The target was a helix-turn-helix transcriptional regulator from Megasphaera, possibly a single domain of the full protein. Its site was a mostly helical surface, with aliphatic and aromatic side chains lying between polar and basic ones.

Target sequence: MDQRITIDTLAQQYLINQTTLKNVFKAVYGTSLAAHIKEHRLLQAAELLCHSQDSMAEIAAKVGYESQSRFSAAFKKRFGELPTQYRKTH

Starting minibinder, 63 residues: DEEDEDLGDLPAEILASLARFIKENDEYARAFLERMRNSDSEFARKARRAIAMFRELARIYGQ

The binder met the site with an N-terminal loop and two helices. All structures and binding outcomes here were computed, and none was measured. A script chose the substitutions, all in the binder, and each mutant was built on and compared with the baseline, the best design up to that point.

The mutant I14D ranked better than the starting design. In the binder's first helix, isoleucine had rested against target H40 and R41. Aspartate lay against target I37 and formed a salt bridge with R41, while binder S17 gained hydrogen bonds to target H36. A carboxylate probably suited this basic neighborhood better than a hydrocarbon did. I14D became the baseline.

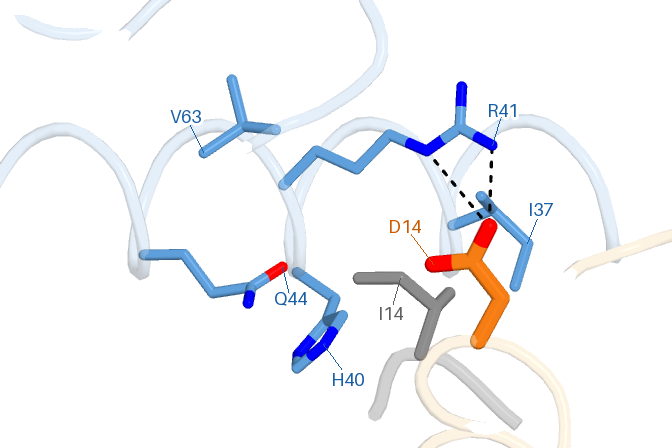
I14D near target I37, H40 and R41, with the old side chain in gray, the new one in orange and target residues in blue. The close-ups each come from a single predicted structure, whose polar contacts are dashed; the text goes by what most predictions agree on, which may be fewer bonds.

With D14L+S17A+M53L, the modelled interface deteriorated. Leucine at 14 touched target I37 and H40 but could not keep the salt bridge, and alanine at 17 lost the hydrogen bonds to target H36 and H40. In the second helix, L53 retained much of methionine's hydrophobic pocket but no longer reached target I7 or I16. Any of these losses could have contributed.

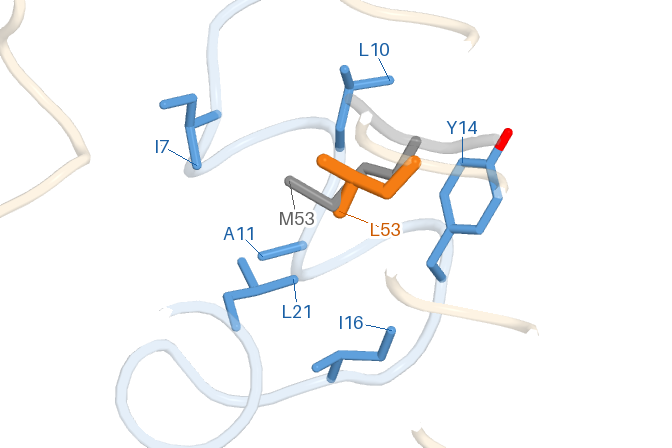
M53L among target I7, L10, A11, Y14, I16 and L21.

D4F+L10M+F32Y ranked about level with the baseline. In the binder's loop, position 4 traded contact with target A34 for I37 and R41, and M10 lay against target I7 and I37 as leucine had. Binder Y32 kept target V28 but lost A27. The added hydrophobic surface in the loop brought no net gain, and the set was not kept.

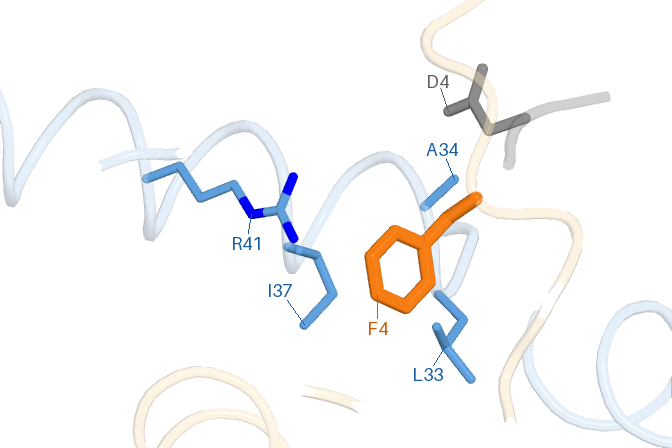
D4F near target L33, A34, I37 and R41, with the old binder laid onto the new pose.

F54Y left the ranking essentially unchanged. Phenylalanine in the second helix had nestled among target L21, V24, F25 and Y29. Tyrosine stayed against L21 and F25 and formed a hydrogen bond to the L21 backbone, but lost the other contacts. The new bond may only have offset the lost packing and the cost of burying a hydroxyl.

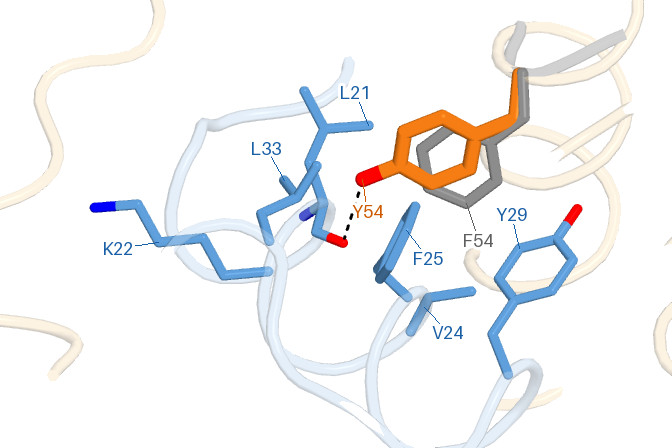
F54Y beside target L21, V24, F25 and Y29.

L7Q+L18N+K46T ranked far worse, and the binder could no longer be placed reliably on the target. Binder L7 had sat among target I7, Q18, K22 and L33, binder L18 against target F25, L33 and H36, and binder K46 against target T20. Replacing two well-enclosed leucines with amides, which are costly to remove from water, was the likeliest cause, although the substitutions were not tested separately.

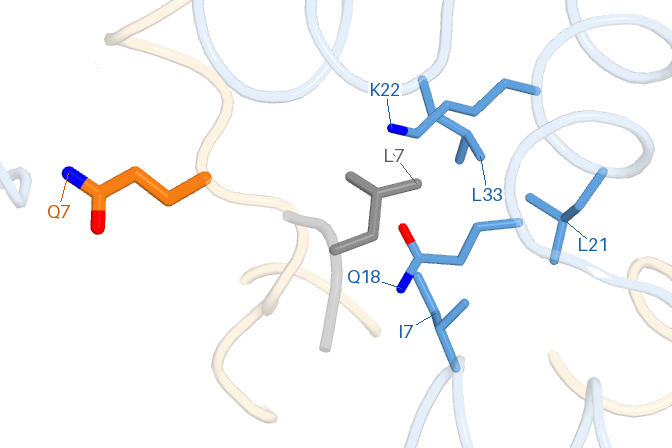
L7Q near target I7, Q18, K22 and L33, with the mutant laid onto the earlier design's pose.

For D6N+E13S+D14E, the modelled interface neither improved nor deteriorated appreciably. Binder position 6 only grazed target Q18 in either form, and serine at 13 gave up glutamate's hydrogen bond to target Q44. Binder E14 preserved the salt bridge to target R41, suggesting that the charge mattered more than the length of the side chain. The baseline was retained.

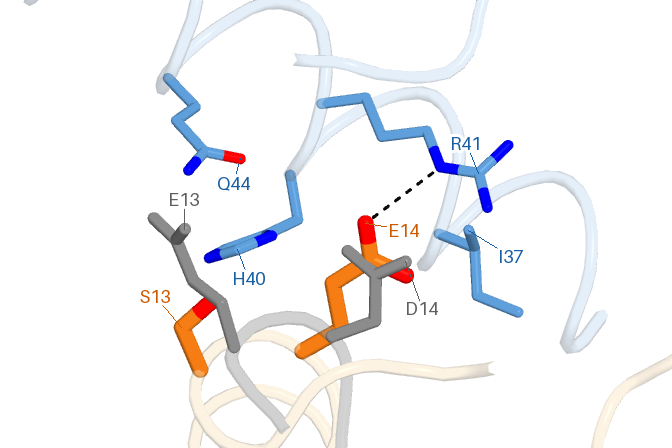
D14E and E13S near target I37, H40, R41 and Q44.

L10I+A50Y+I60Y underperformed by a wide margin in silico. Binder I10 kept leucine's partners, while binder Y60 held target I5 but lost target L10. In the second helix, the small A50 had touched only target V24, whereas tyrosine also reached target I16, T20 and L21. Nearby, binder K46 lost target T20, and binder R49 lost its hydrogen bond to the target L15 backbone. The ring may have wedged apart surfaces that had fitted closely around a methyl group.

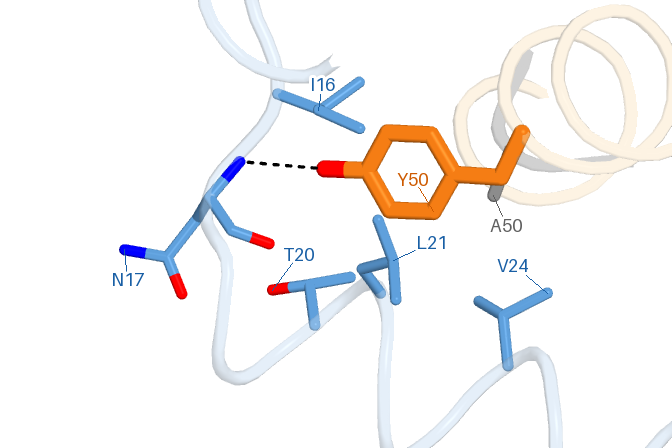
A50Y near target I16, T20, L21 and V24.

D14Y ranked lower than the baseline. The tyrosine lay against target H36, I37 and H40 and formed a hydrogen bond with H36, but the salt bridge to R41 disappeared, as did the bonds from binder S17 to H36. As a single substitution, it gave direct support to the inference that an acid served this position better than broader packing.

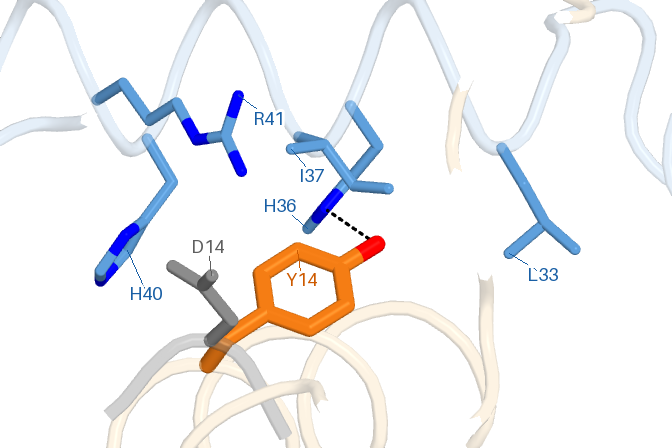
D14Y beside target H36, I37, H40 and R41.

L15I made no clear difference to the ranking. Leucine in the first helix had rested on target I7, whereas isoleucine only brushed target I5, T6 and I7. Close packing from this position therefore seemed dispensable.

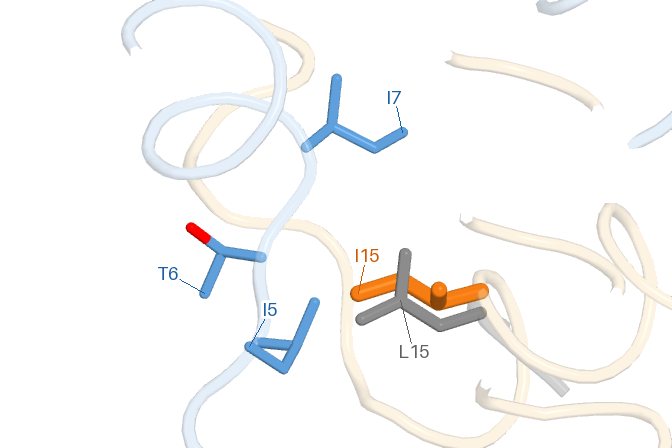
L15I near target I5, T6 and I7.

F21Y also performed much like the baseline in silico. Both rings sat in the first helix against target F25, Y29, T31 and H36. The hydroxyl was accommodated but found no hydrogen-bond partner on the target, so the ring probably did the work.

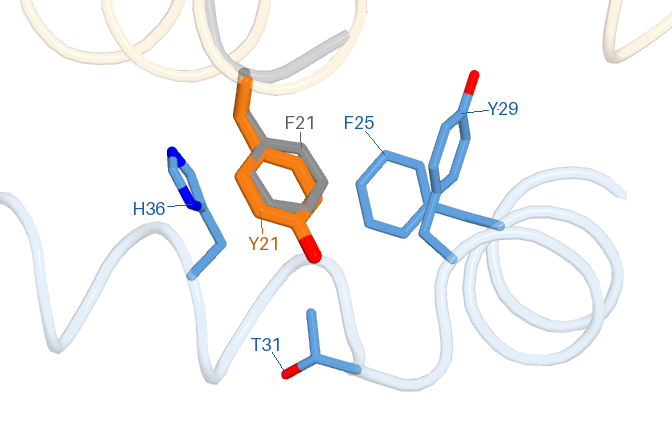
F21Y among target F25, Y29, T31 and H36.

With D9N, the ranking held steady. This aspartate in the binder's loop had scarcely reached target T6, and asparagine made no lasting contact. A charge with no partner across the interface apparently mattered little.

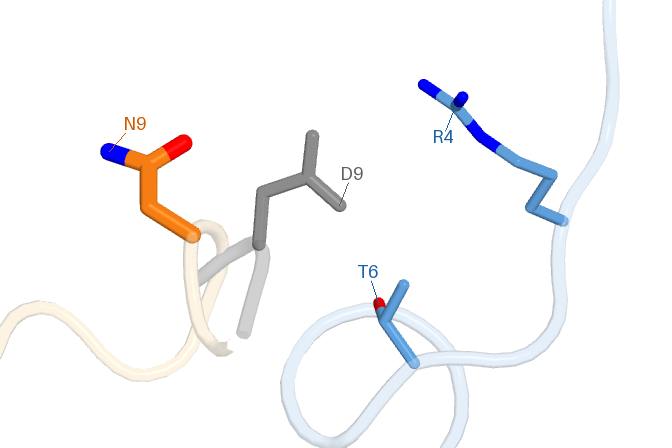
D9N near target R4 and T6.

D1N+E13P+S17G ranked alongside the baseline without displacing it. Binder position 1 stayed clear of the target, and P13 lost the hydrogen bond to target Q44. Binder G17 kept a backbone hydrogen bond to target H36 but lacked serine's side-chain bonds to H36 and H40. Those bonds thus appeared inessential, even with two residues that usually destabilize helices now in the first helix.

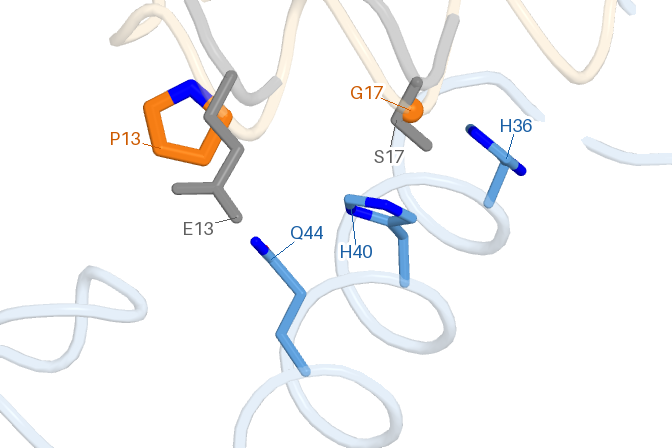
S17G and E13P near target H36, H40 and Q44.

E13S+K46L+F54L outperformed the baseline in silico. Serine at 13 exchanged the bond to target Q44 for side-chain and backbone hydrogen bonds to target H40. Binder L46 lay against target T20 as lysine had, and binder L54 kept target L21 and F25 while releasing V24 and Y29. The bonds to H40 or an easier fit at 54 could have helped, though S13 had not formed those bonds in its earlier combination. All three substitutions joined D14 in the new baseline.

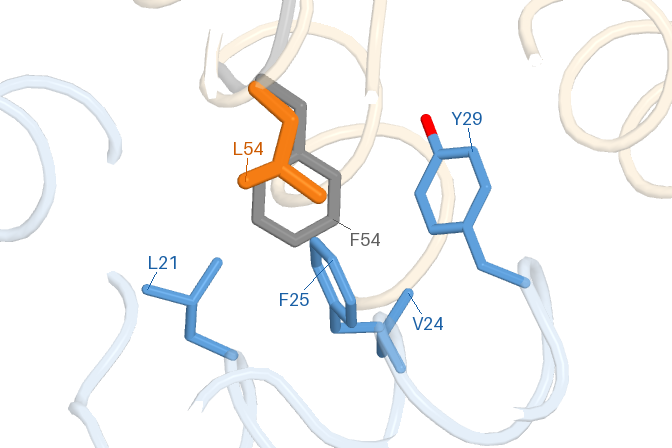
F54L beside target L21, V24, F25 and Y29.

The modelled interface deteriorated sharply with S13P+L46I+R49H. Binder P13 lost the bonds to target H40, and binder I46 only skimmed target I16 and T20. In the second helix, R49 had formed hydrogen bonds with the backbone of target Y14 and L15, and the shorter histidine made neither. Since proline at 13 had been tolerated on the previous baseline, the loss of arginine's reach was a plausible, though unisolated, cause.

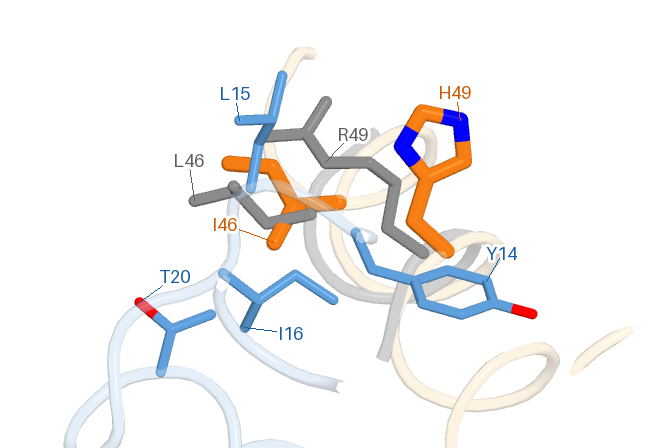
R49H and L46I near target Y14, L15, I16 and T20.

The reversion L46K ranked about the same as the baseline. Lysine again lay against target T20, presumably through the hydrocarbon part of its side chain. Leucine was kept, but the earlier gain now seemed to belong to S13, L54 or both.

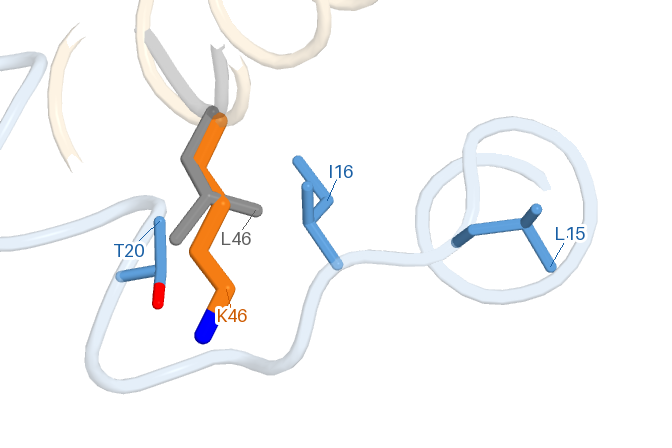
L46K near target L15, I16 and T20.

E2L+F32Y+L57M likewise ranked neither higher nor lower to any clear degree. In the binder's loop, L2 replaced a salt bridge to target K38 with packing against A34 and K38. Binder Y32 kept target A27 and V28, and binder M57 kept target L10. The salt bridge near the chain's end was apparently replaceable, perhaps because it was exposed to water.

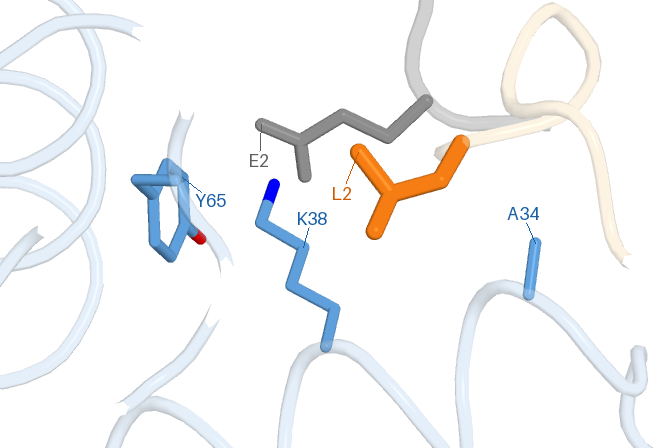
E2L near target A34 and K38.

Y28W+L57A+I60K underperformed in silico. The larger W28 made only glancing contact with target V28, where tyrosine had packed. Toward the end of the second helix, A57 hardly reached target L10, and K60 left that residue for target I5. Uncovering the target's leucine may have cost more than a new hydrogen bond from binder E56 to target Y14 returned.

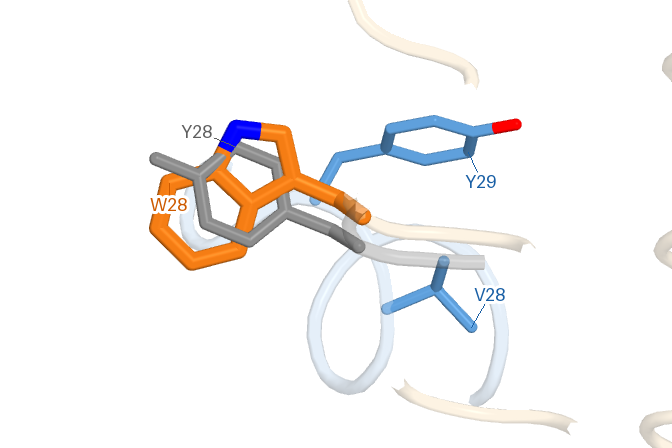
Y28W beside target V28 and Y29.

F32L+M53R+I60V ranked much lower than the baseline. Methionine at 53 had filled the pocket formed by target I7, L10, A11, Y14, I16 and L21, whereas arginine kept only Y14, lying against it and forming a hydrogen bond to its backbone. Binder L32 retained little contact with target V28, V60 lost target L10, and binder E5 lost its bonds to target K22 and R41. A charged side chain vacating a hydrophobic pocket was probably the largest of these disturbances.

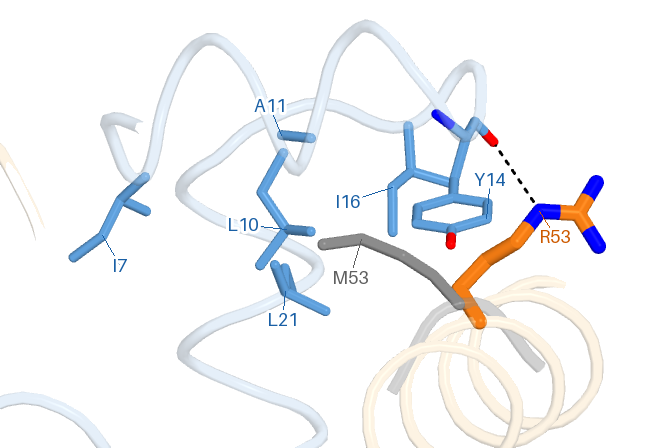
M53R among target I7, L10, A11, Y14, I16 and L21.

P11A left the modelled interface about as favorable as before. The proline in the binder's loop had been at the edge of contact with target R41, and alanine had no stable partner. Neither that contact nor proline's rigidity seemed necessary, and the baseline stood.

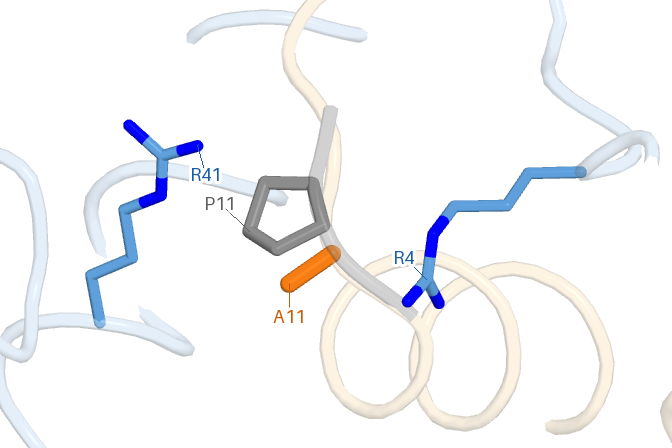
P11A near target R4 and R41.

The best design overall carried E13S+I14D+K46L+F54L. It ranked far better than the starting design, and its interface was predicted with confidence.

Final sequence: DEEDEDLGDLPASDLASLARFIKENDEYARAFLERMRNSDSEFARLARRAIAMLRELARIYGQ

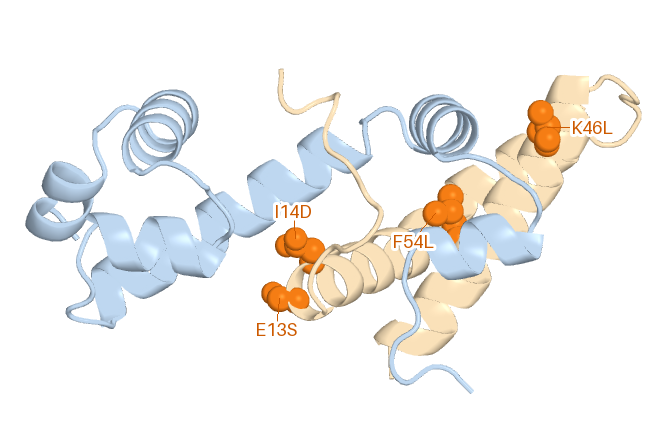
The whole final complex, with the target in pale blue, the binder in pale orange and the side chains that differ from the start as orange spheres.

The predictions favored a binder that covered the target's hydrophobic surface closely and met its polar rim with matching groups. The best-supported preference was an acid at binder position 14, opposite target R41. The hydrophobic contacts centered on binder L7 and L18 near target L33, an aromatic ring at 21 against target F25 and Y29, and M53 in the pocket beside target L21, with binder L57 and I60 covering target L10. Serine at 13 facing target H40 and leucine at 54 were favored together. A small residue at 50 and an arginine at 49 reaching the target backbone appeared worth keeping, although evidence for these and for most of the hydrophobic positions came from combined substitutions.

Binder positions 9, 11, 15 and 46 tolerated the single changes tried. The changes to avoid, on these predictions, were uncharged bulk at 14, polar or charged side chains at 7, 18 and 53, a large ring at 50, and shortened side chains at 49 and 57.